# Shaping a minibinder for a KH domain of human vigilin

A leucine on a β-strand of this human vigilin KH domain offers a binder both a backbone to pair with and a greasy side chain to cover. Beside it lie helices whose hydrophobic faces are bordered by arginine and lysine.

Target sequence: DPKHHRHFVIRRGQVLREIAEEYGGVMVSFPRSGTQSDKVTLKGAKDCVEAAKKRIQEIIEDLEAQVTLECAI

The 79-residue minibinder meets this surface with two helices and a short strand between them.

Starting sequence: SRAALEARLDRLVDRTIDTIKGLNRILLAMLDLVANNGGEIEVPPKTVQKYQRDYAALLKRFDRLAGRALRILEILENN

Structure prediction before any mutation:
């Protein structure tokens, strides 16, 4: 059903957008004012990083599976 | 017409998928960088600023495309 497919794509994209808004759980720390250090720290717990990677890949696989089925029809 | 709206919606959905793939690539690059360095790494600011700039542009693009697609879906559902 093309209507169901279109809603599915938008909804899955909104989930990925929410993950993206939080950088997949990676904390980004810029130096304050840039006076003491010129480096940015990226930090994330290993378990959380791996879980985010899996979830992102599942979302993309779901979207690609839906596109493939639409093209075959 | 309905056919024209459906064609426009399909193009918007395709562009939305491309935008999602772009976000995925940037997110995975950042996650891999952190994971491959024990969960914490210091990087040059320009590296992160480029990720954040490209990322913000894709989020904004997603919001525009998804918003337009949802408006067309609403029109099609009410007619």
């Amino acid at each position: 059903d093309p209507k169901h497919h279109r809603h599915f794509v938008i909804r899955r994209g909104q989930v990925l957008r929410e993950i993206a808004e939080e950088y997949g759980g990676v904390m980004v720390s810029f130096p304050r004012s840039g006076t003491q250090s010129d480096k940015v720290t990226l930090k994330g717990a290993k378990d959380c990083v791996e879980a985010a990677k899996k979830r992102i890949q599942e979302i993309i696989e779901d979207l690609e599976a839906q596109v493939t089925l639409e093209c075959a029809i | 017409s309905r056919a024209a709206l459906e064609a426009r919606l399909d193009r918007l959905v395709d562009r939305t998928i491309d935008t999602i793939k772009g976000l995925n690539r940037i997110l995975l690059a950042m996650l891999d960088l952190v994971a491959n360095n024990g969960g914490e790494i210091e990087v040059p600011p320009k590296t992160v600023q480029k990720y954040q700039r490209d990322y913000a542009a894709l989020l904004k693009r997603f919001d525009r495309l998804a918003g337009r697609a949802l408006r067309i879906l609403e029109i099609l559902e009410n007619n």

All structures and binding effects here are computed, and however reasonable they look, none has been measured. Each variant is ranked against the working design, the best so far. Residues belong to the binder unless marked as the target's.

## 1. V13D/E42N

V13D/E42N is disfavored by the calculation. V13, on the first helix, rests against target R6 and V9, while E42, on the strand, lies against target K39. No reliable pose emerges, so the cost cannot be assigned to either mutation.

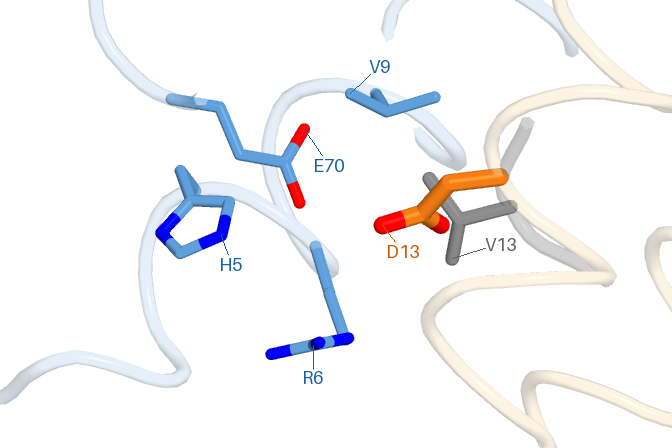
V13D near target R6 and V9, with the old side chain gray, the new one orange and target residues blue. Each close-up shows one of several predicted models, with close polar atoms joined by dashes; some don't hold up in repeat predictions, and the text doesn't count them.

## 2. Q49F/A66W

The calculation strongly disfavors Q49F/A66W. On the second helix, Q49 only grazes target F30, and A66 sits against target I10. Tryptophan may be too large for alanine's space, though the variant's placement is too uncertain to confirm a clash.

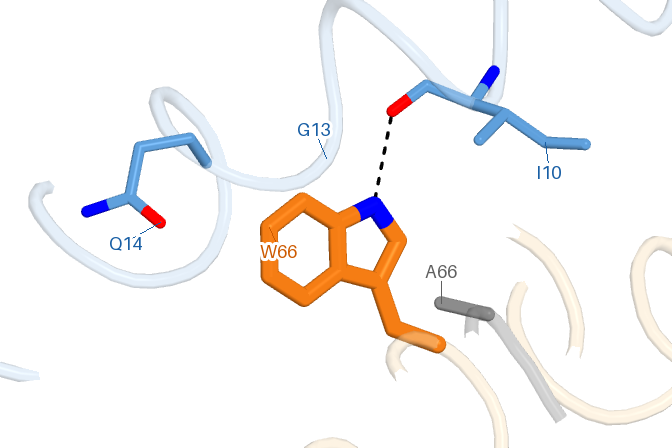
A66W beside target I10, G13 and Q14.

## 3. L27I/V34Y

L27I/V34Y is also heavily disfavored. L27 nestles among target I19, A20, Y23 and I56, and V34 meets target V26, L42 and G44. Shifting a branch and adding a ring could both spoil this hydrophobic fit, but the new contacts are unresolved.

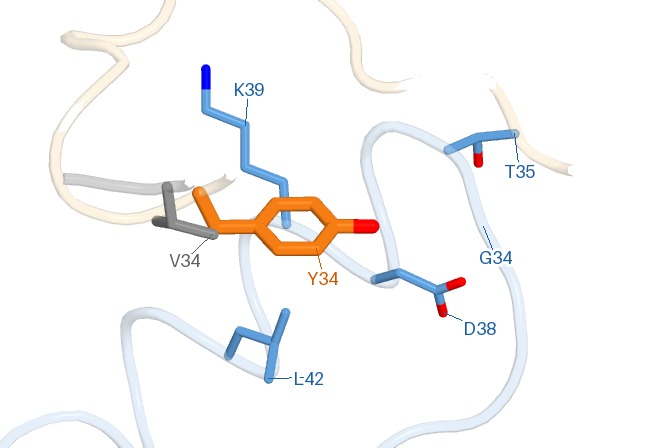
V34Y, with the old binder laid onto the new pose, near target D38, K39 and L42.

## 4. L9E/P45F

With L9E/P45F, the calculation prefers the working design. L9 leans on target R6, and P45 starts the second helix against target D38 and V40. Phenylalanine may fit poorly where compact proline sat, although no dependable structure shows this.

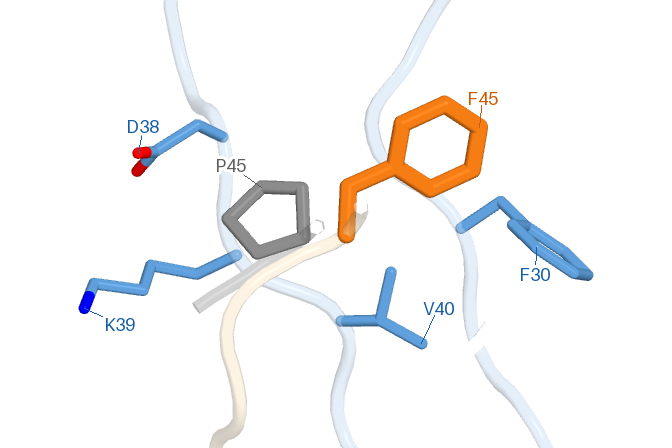
P45F with target F30, D38, K39 and V40.

## 5. I41L/P45R

I41L/P45R is disfavored by a wide margin. I41 pairs its backbone with target L42 and packs against it. Leucine suits strands less well than isoleucine, and arginine is much longer than proline. Either could matter, but the complex cannot be modelled with confidence.

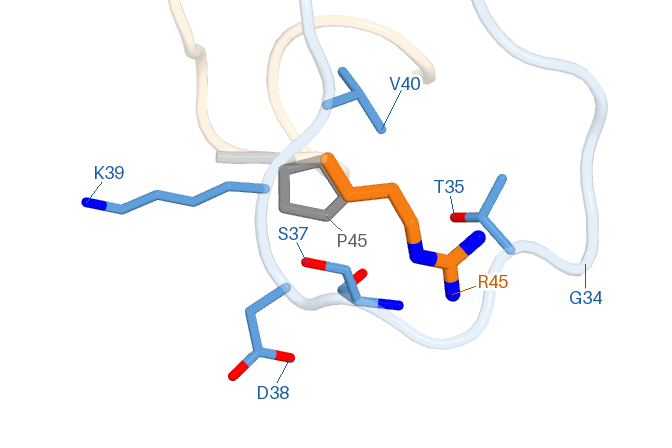
P45R near target S37, D38, K39 and V40.

## 6. L9Q/Q52F

The calculation disfavors L9Q/Q52F. L9 contacts target R6, while Q52 hydrogen-bonds to target Y23 and touches target F30. Phenylalanine cannot make that bond, but without a trustworthy pose the cause stays open.

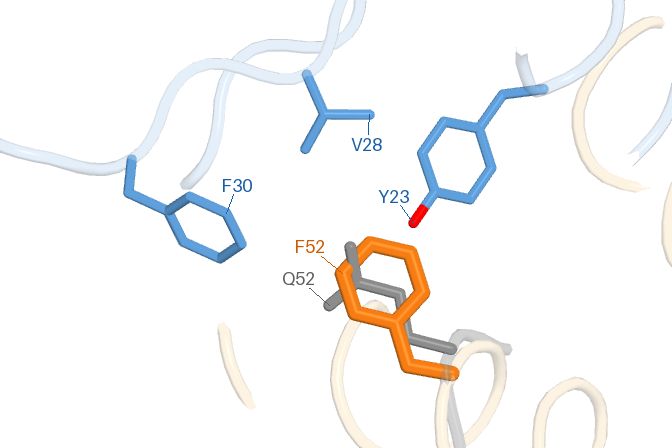
Q52F beside target Y23, V28 and F30.

## 7. V43A/F62H

V43A/F62H comes out strongly disfavored. V43 pairs with the backbone of target V40 and covers target L42, while F62 lies across target G13, Q14 and R17. The new arrangement is uncertain, but both mutations give up hydrophobic surface, a plausible cost.

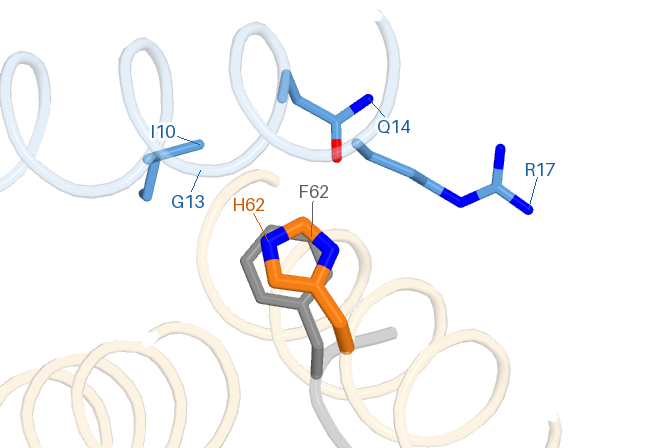
F62H with target I10, G13, Q14 and R17.

## 8. E42Y/Y55F

The calculation weighs heavily against E42Y/Y55F. Y55 rests on target Y23 and hydrogen-bonds to the backbone of target A20. The mutations remove its hydroxyl and the negative charge beside target K39. No convincing pose is available to separate these effects.

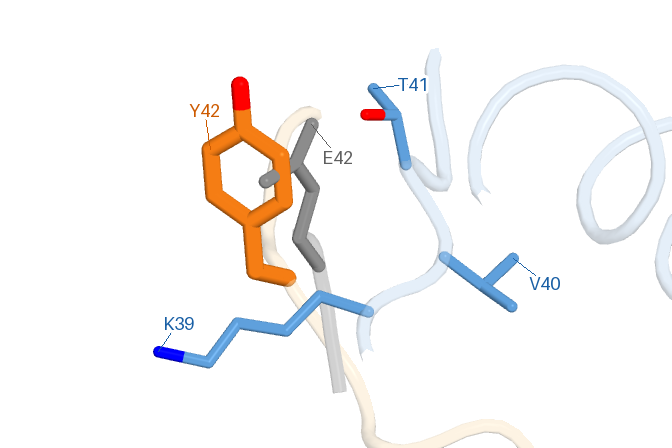
E42Y next to target K39, V40 and T41.

## 9. V34D/Y55L

V34D/Y55L is sharply disfavored. Aspartate brings charge to a position facing target V26 and L42, and leucine lacks the ring and hydroxyl of Y55. Burying a charge is usually expensive, though that remains an inference with the binder's position unsettled.

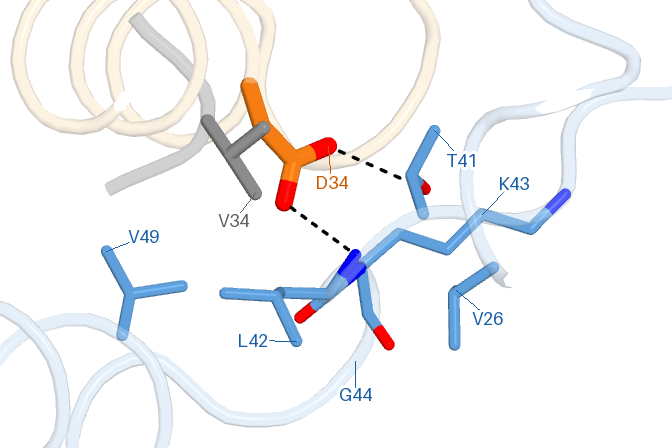
V34D near target V26, L42, G44 and V49.

## 10. V13E/L28D

V13E/L28D is neither favored nor disfavored, so the working design stays. E13 forms a salt bridge with target R6 but loses valine's contact with target V9. D28 trades packing against target K53 and I56 for a salt bridge to that lysine. Charge pairing may offset the lost packing.

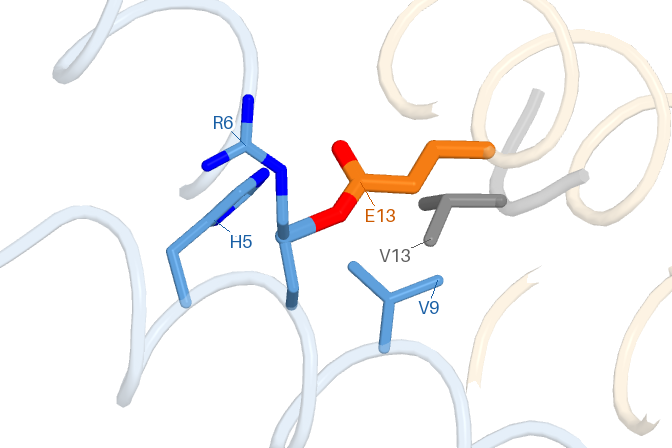
V13E with target H5, R6 and V9.

## 11. I41V/L59Q

I41V/L59Q is probably disfavored. V41 keeps the backbone bond and packing with target L42, whereas Q59 scarcely reaches target R17, which leucine lay against. Elsewhere, Q52 loses its hydrogen bond to target Y23. The contacts hint at L59Q as the liability without isolating it.

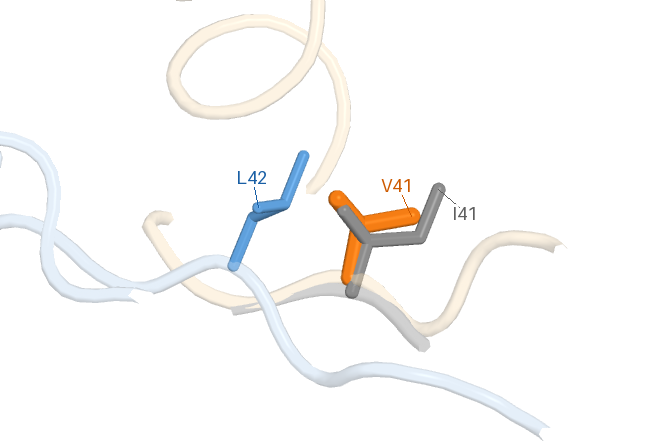
I41V beside target L42.

## 12. I17R/L73M

The calculation favors I17R/L73M, which becomes the working design. Binder R17 retains isoleucine's contact with target V9, reaches target V67 and hydrogen-bonds to target H5. M73 lies against target R6 and H7, as leucine did. Arginine's long stem and polar tip may explain the gain, though methionine could contribute.

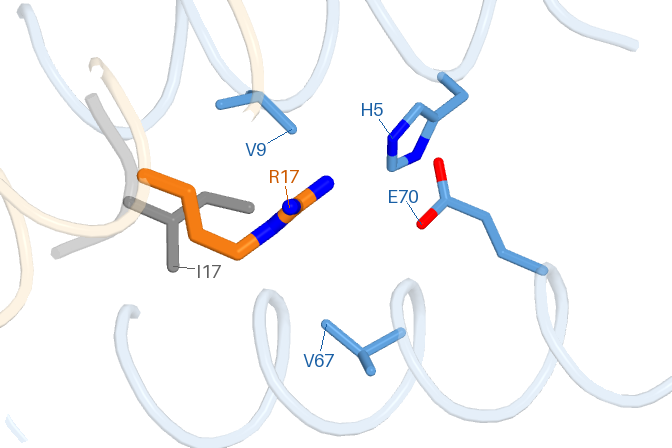
I17R among target H5, V9, V67 and E70.

## 13. L31Y/E40Q

L31Y/E40Q is strongly disfavored. L31 fits into a hollow lined by target G24, V49, A52 and K53, and E40 lies along target T41 and K43. Tyrosine may overfill the hollow, but the prediction yields no firm geometry.

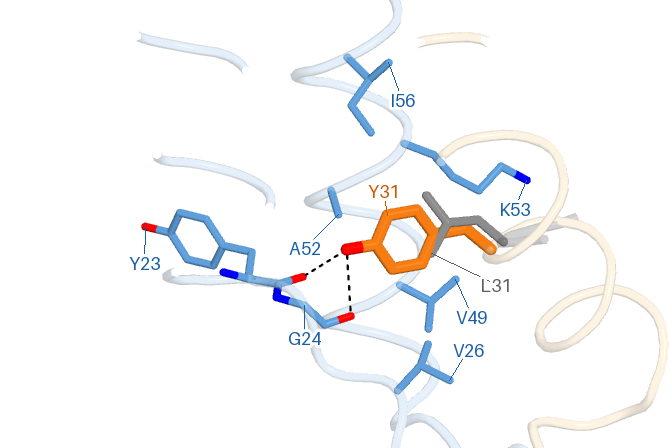
L31Y with target G24, V49, A52 and K53.

## 14. K21M/I41V

K21M/I41V is slightly favored, and both mutations are carried forward. In the working design, K21 only brushes target I60 and E64. Methionine settles against that isoleucine, plausibly a better partner for an uncharged chain. V41 preserves the pairing with target L42, and L27 gains contact with target L16.

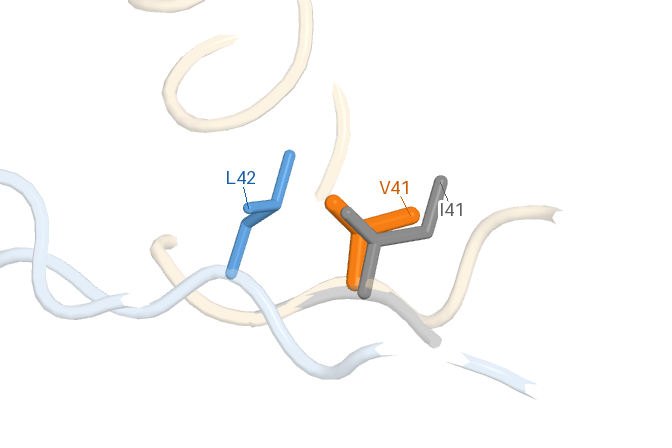
I41V next to target L42.

## 15. L9A/L33I

The calculation is indifferent to L9A/L33I, and neither mutation is kept. A9 largely withdraws from target R6, while position 33 skims target L42 before and after. Q52 also lets go of target Y23, suggesting that these lost contacts are dispensable or compensated elsewhere.

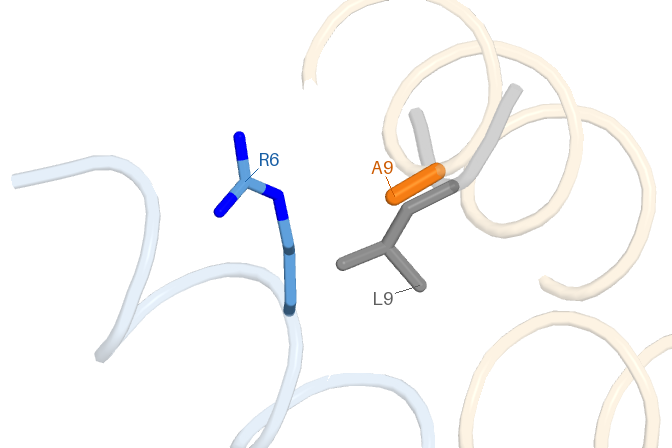
L9A beside target R6.

## 16. L31I/V41I

L31I/V41I ranks about level with the working design, which stands. I31 holds on to target V49, A52 and K53 but loses target V26, and I41 still pairs with target L42. Both positions appear to tolerate these similar aliphatic side chains.

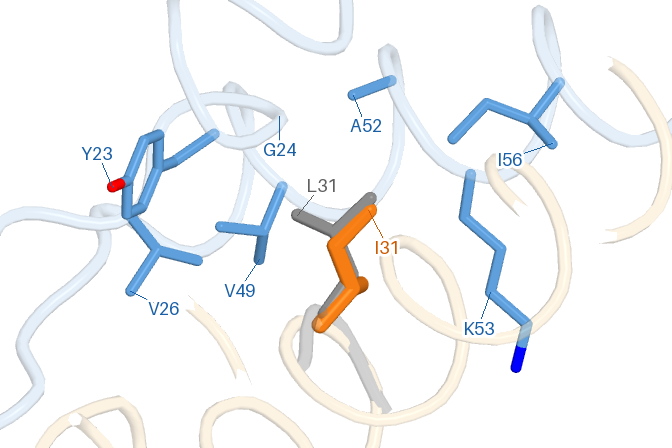
L31I among target V26, V49, A52 and K53.

## 17. L23M/N24A

L23M/N24A is favored and becomes the working design. M23 keeps leucine's contact with target L16. A24 still meets target L16 and I60, but no longer target I56. The contacts do not explain the gain, though alanine may suit both the helix and its nonpolar neighbors better than asparagine.

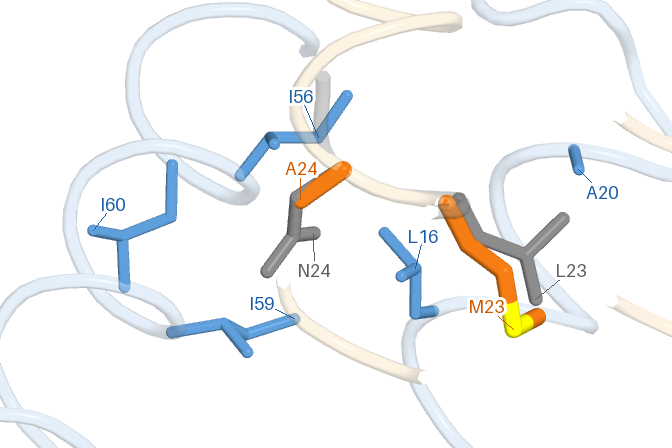
N24A and L23M with target L16, I56 and I60.

## 18. D10N/F62Y

D10N/F62Y makes little difference to the calculation and is not retained. N10 replaces a salt bridge to target R6 with a hydrogen bond. Y62 stays over target G13 and adds hydrogen bonds to the target backbone at I10 and Q14. These gains and losses may cancel.

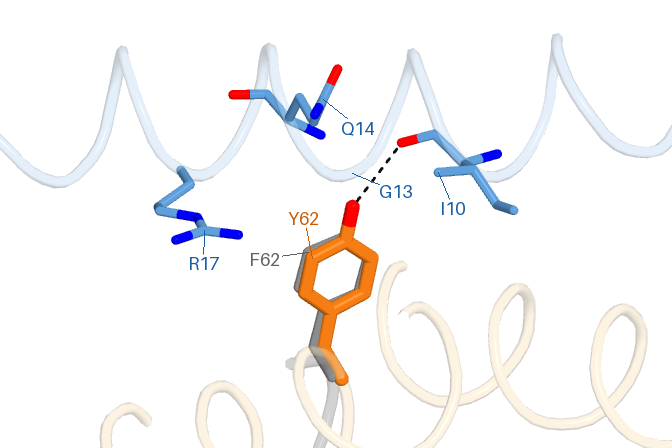
F62Y near target I10, G13, Q14 and R17.

## 19. R15E/P45A

R15E/P45A is essentially a tie, leaving the working design in place. Position 15 has no lasting target contact either way. A45 loses packing against target V40 but touches target K39 and forms a backbone hydrogen bond with target D38, plausibly using the amide hydrogen that proline lacks. Binder R17 also gains a salt bridge to target E70, without net benefit.

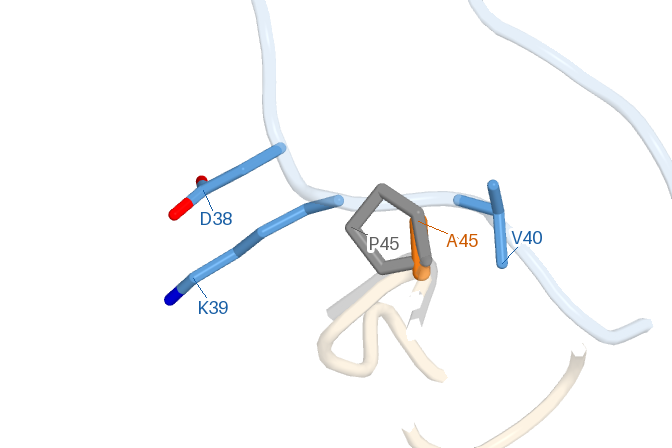
P45A beside target D38, K39 and V40.

## What this target wants

The best design overall is variant 17, carrying I17R/K21M/L23M/N24A/I41V/L73M. The calculation strongly favors it over the start, with moderate confidence in the modelled interface.

Final sequence: SRAALEARLDRLVDRTRDTIMGMARILLAMLDLVANNGGEVEVPPKTVQKYQRDYAALLKRFDRLAGRALRIMEILENN

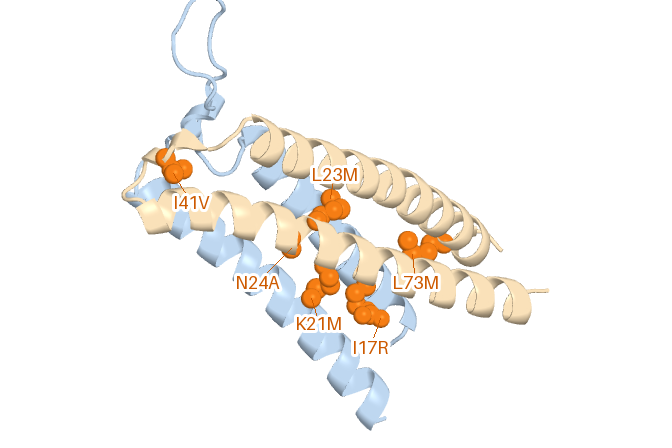
The final complex, with the target pale blue, the binder pale orange and side chains that differ from the start as orange spheres.

The predictions favor a short binder strand paired with target V40 and L42, with valine or isoleucine at 41 and valine at 43. Alongside it, L27, L31 and V34 present modestly sized aliphatic groups to the target's hydrophobic face. The favored first helix also has a small alanine at 24 and methionines at 21 and 23, facing target L16 and I60, and a long arginine at 17 reaching target V67. On the second helix, Y55 and an aromatic ring at 62 cover target A20 and G13. Around this core, acidic D10, D32 and D63 pair with target R6, K53 and R17, respectively.

The predictions argue against large rings at 31, 34 or 66, charge at 34, bulky residues at 45, and stripping hydrophobic surface from 43 and 62. Because the mutations came in pairs, each warning is an inference. Extra hydrogen bonds and salt bridges do not reliably improve predicted binding, so the favored approach is to preserve the strand pairing and keep the nonpolar fit snug.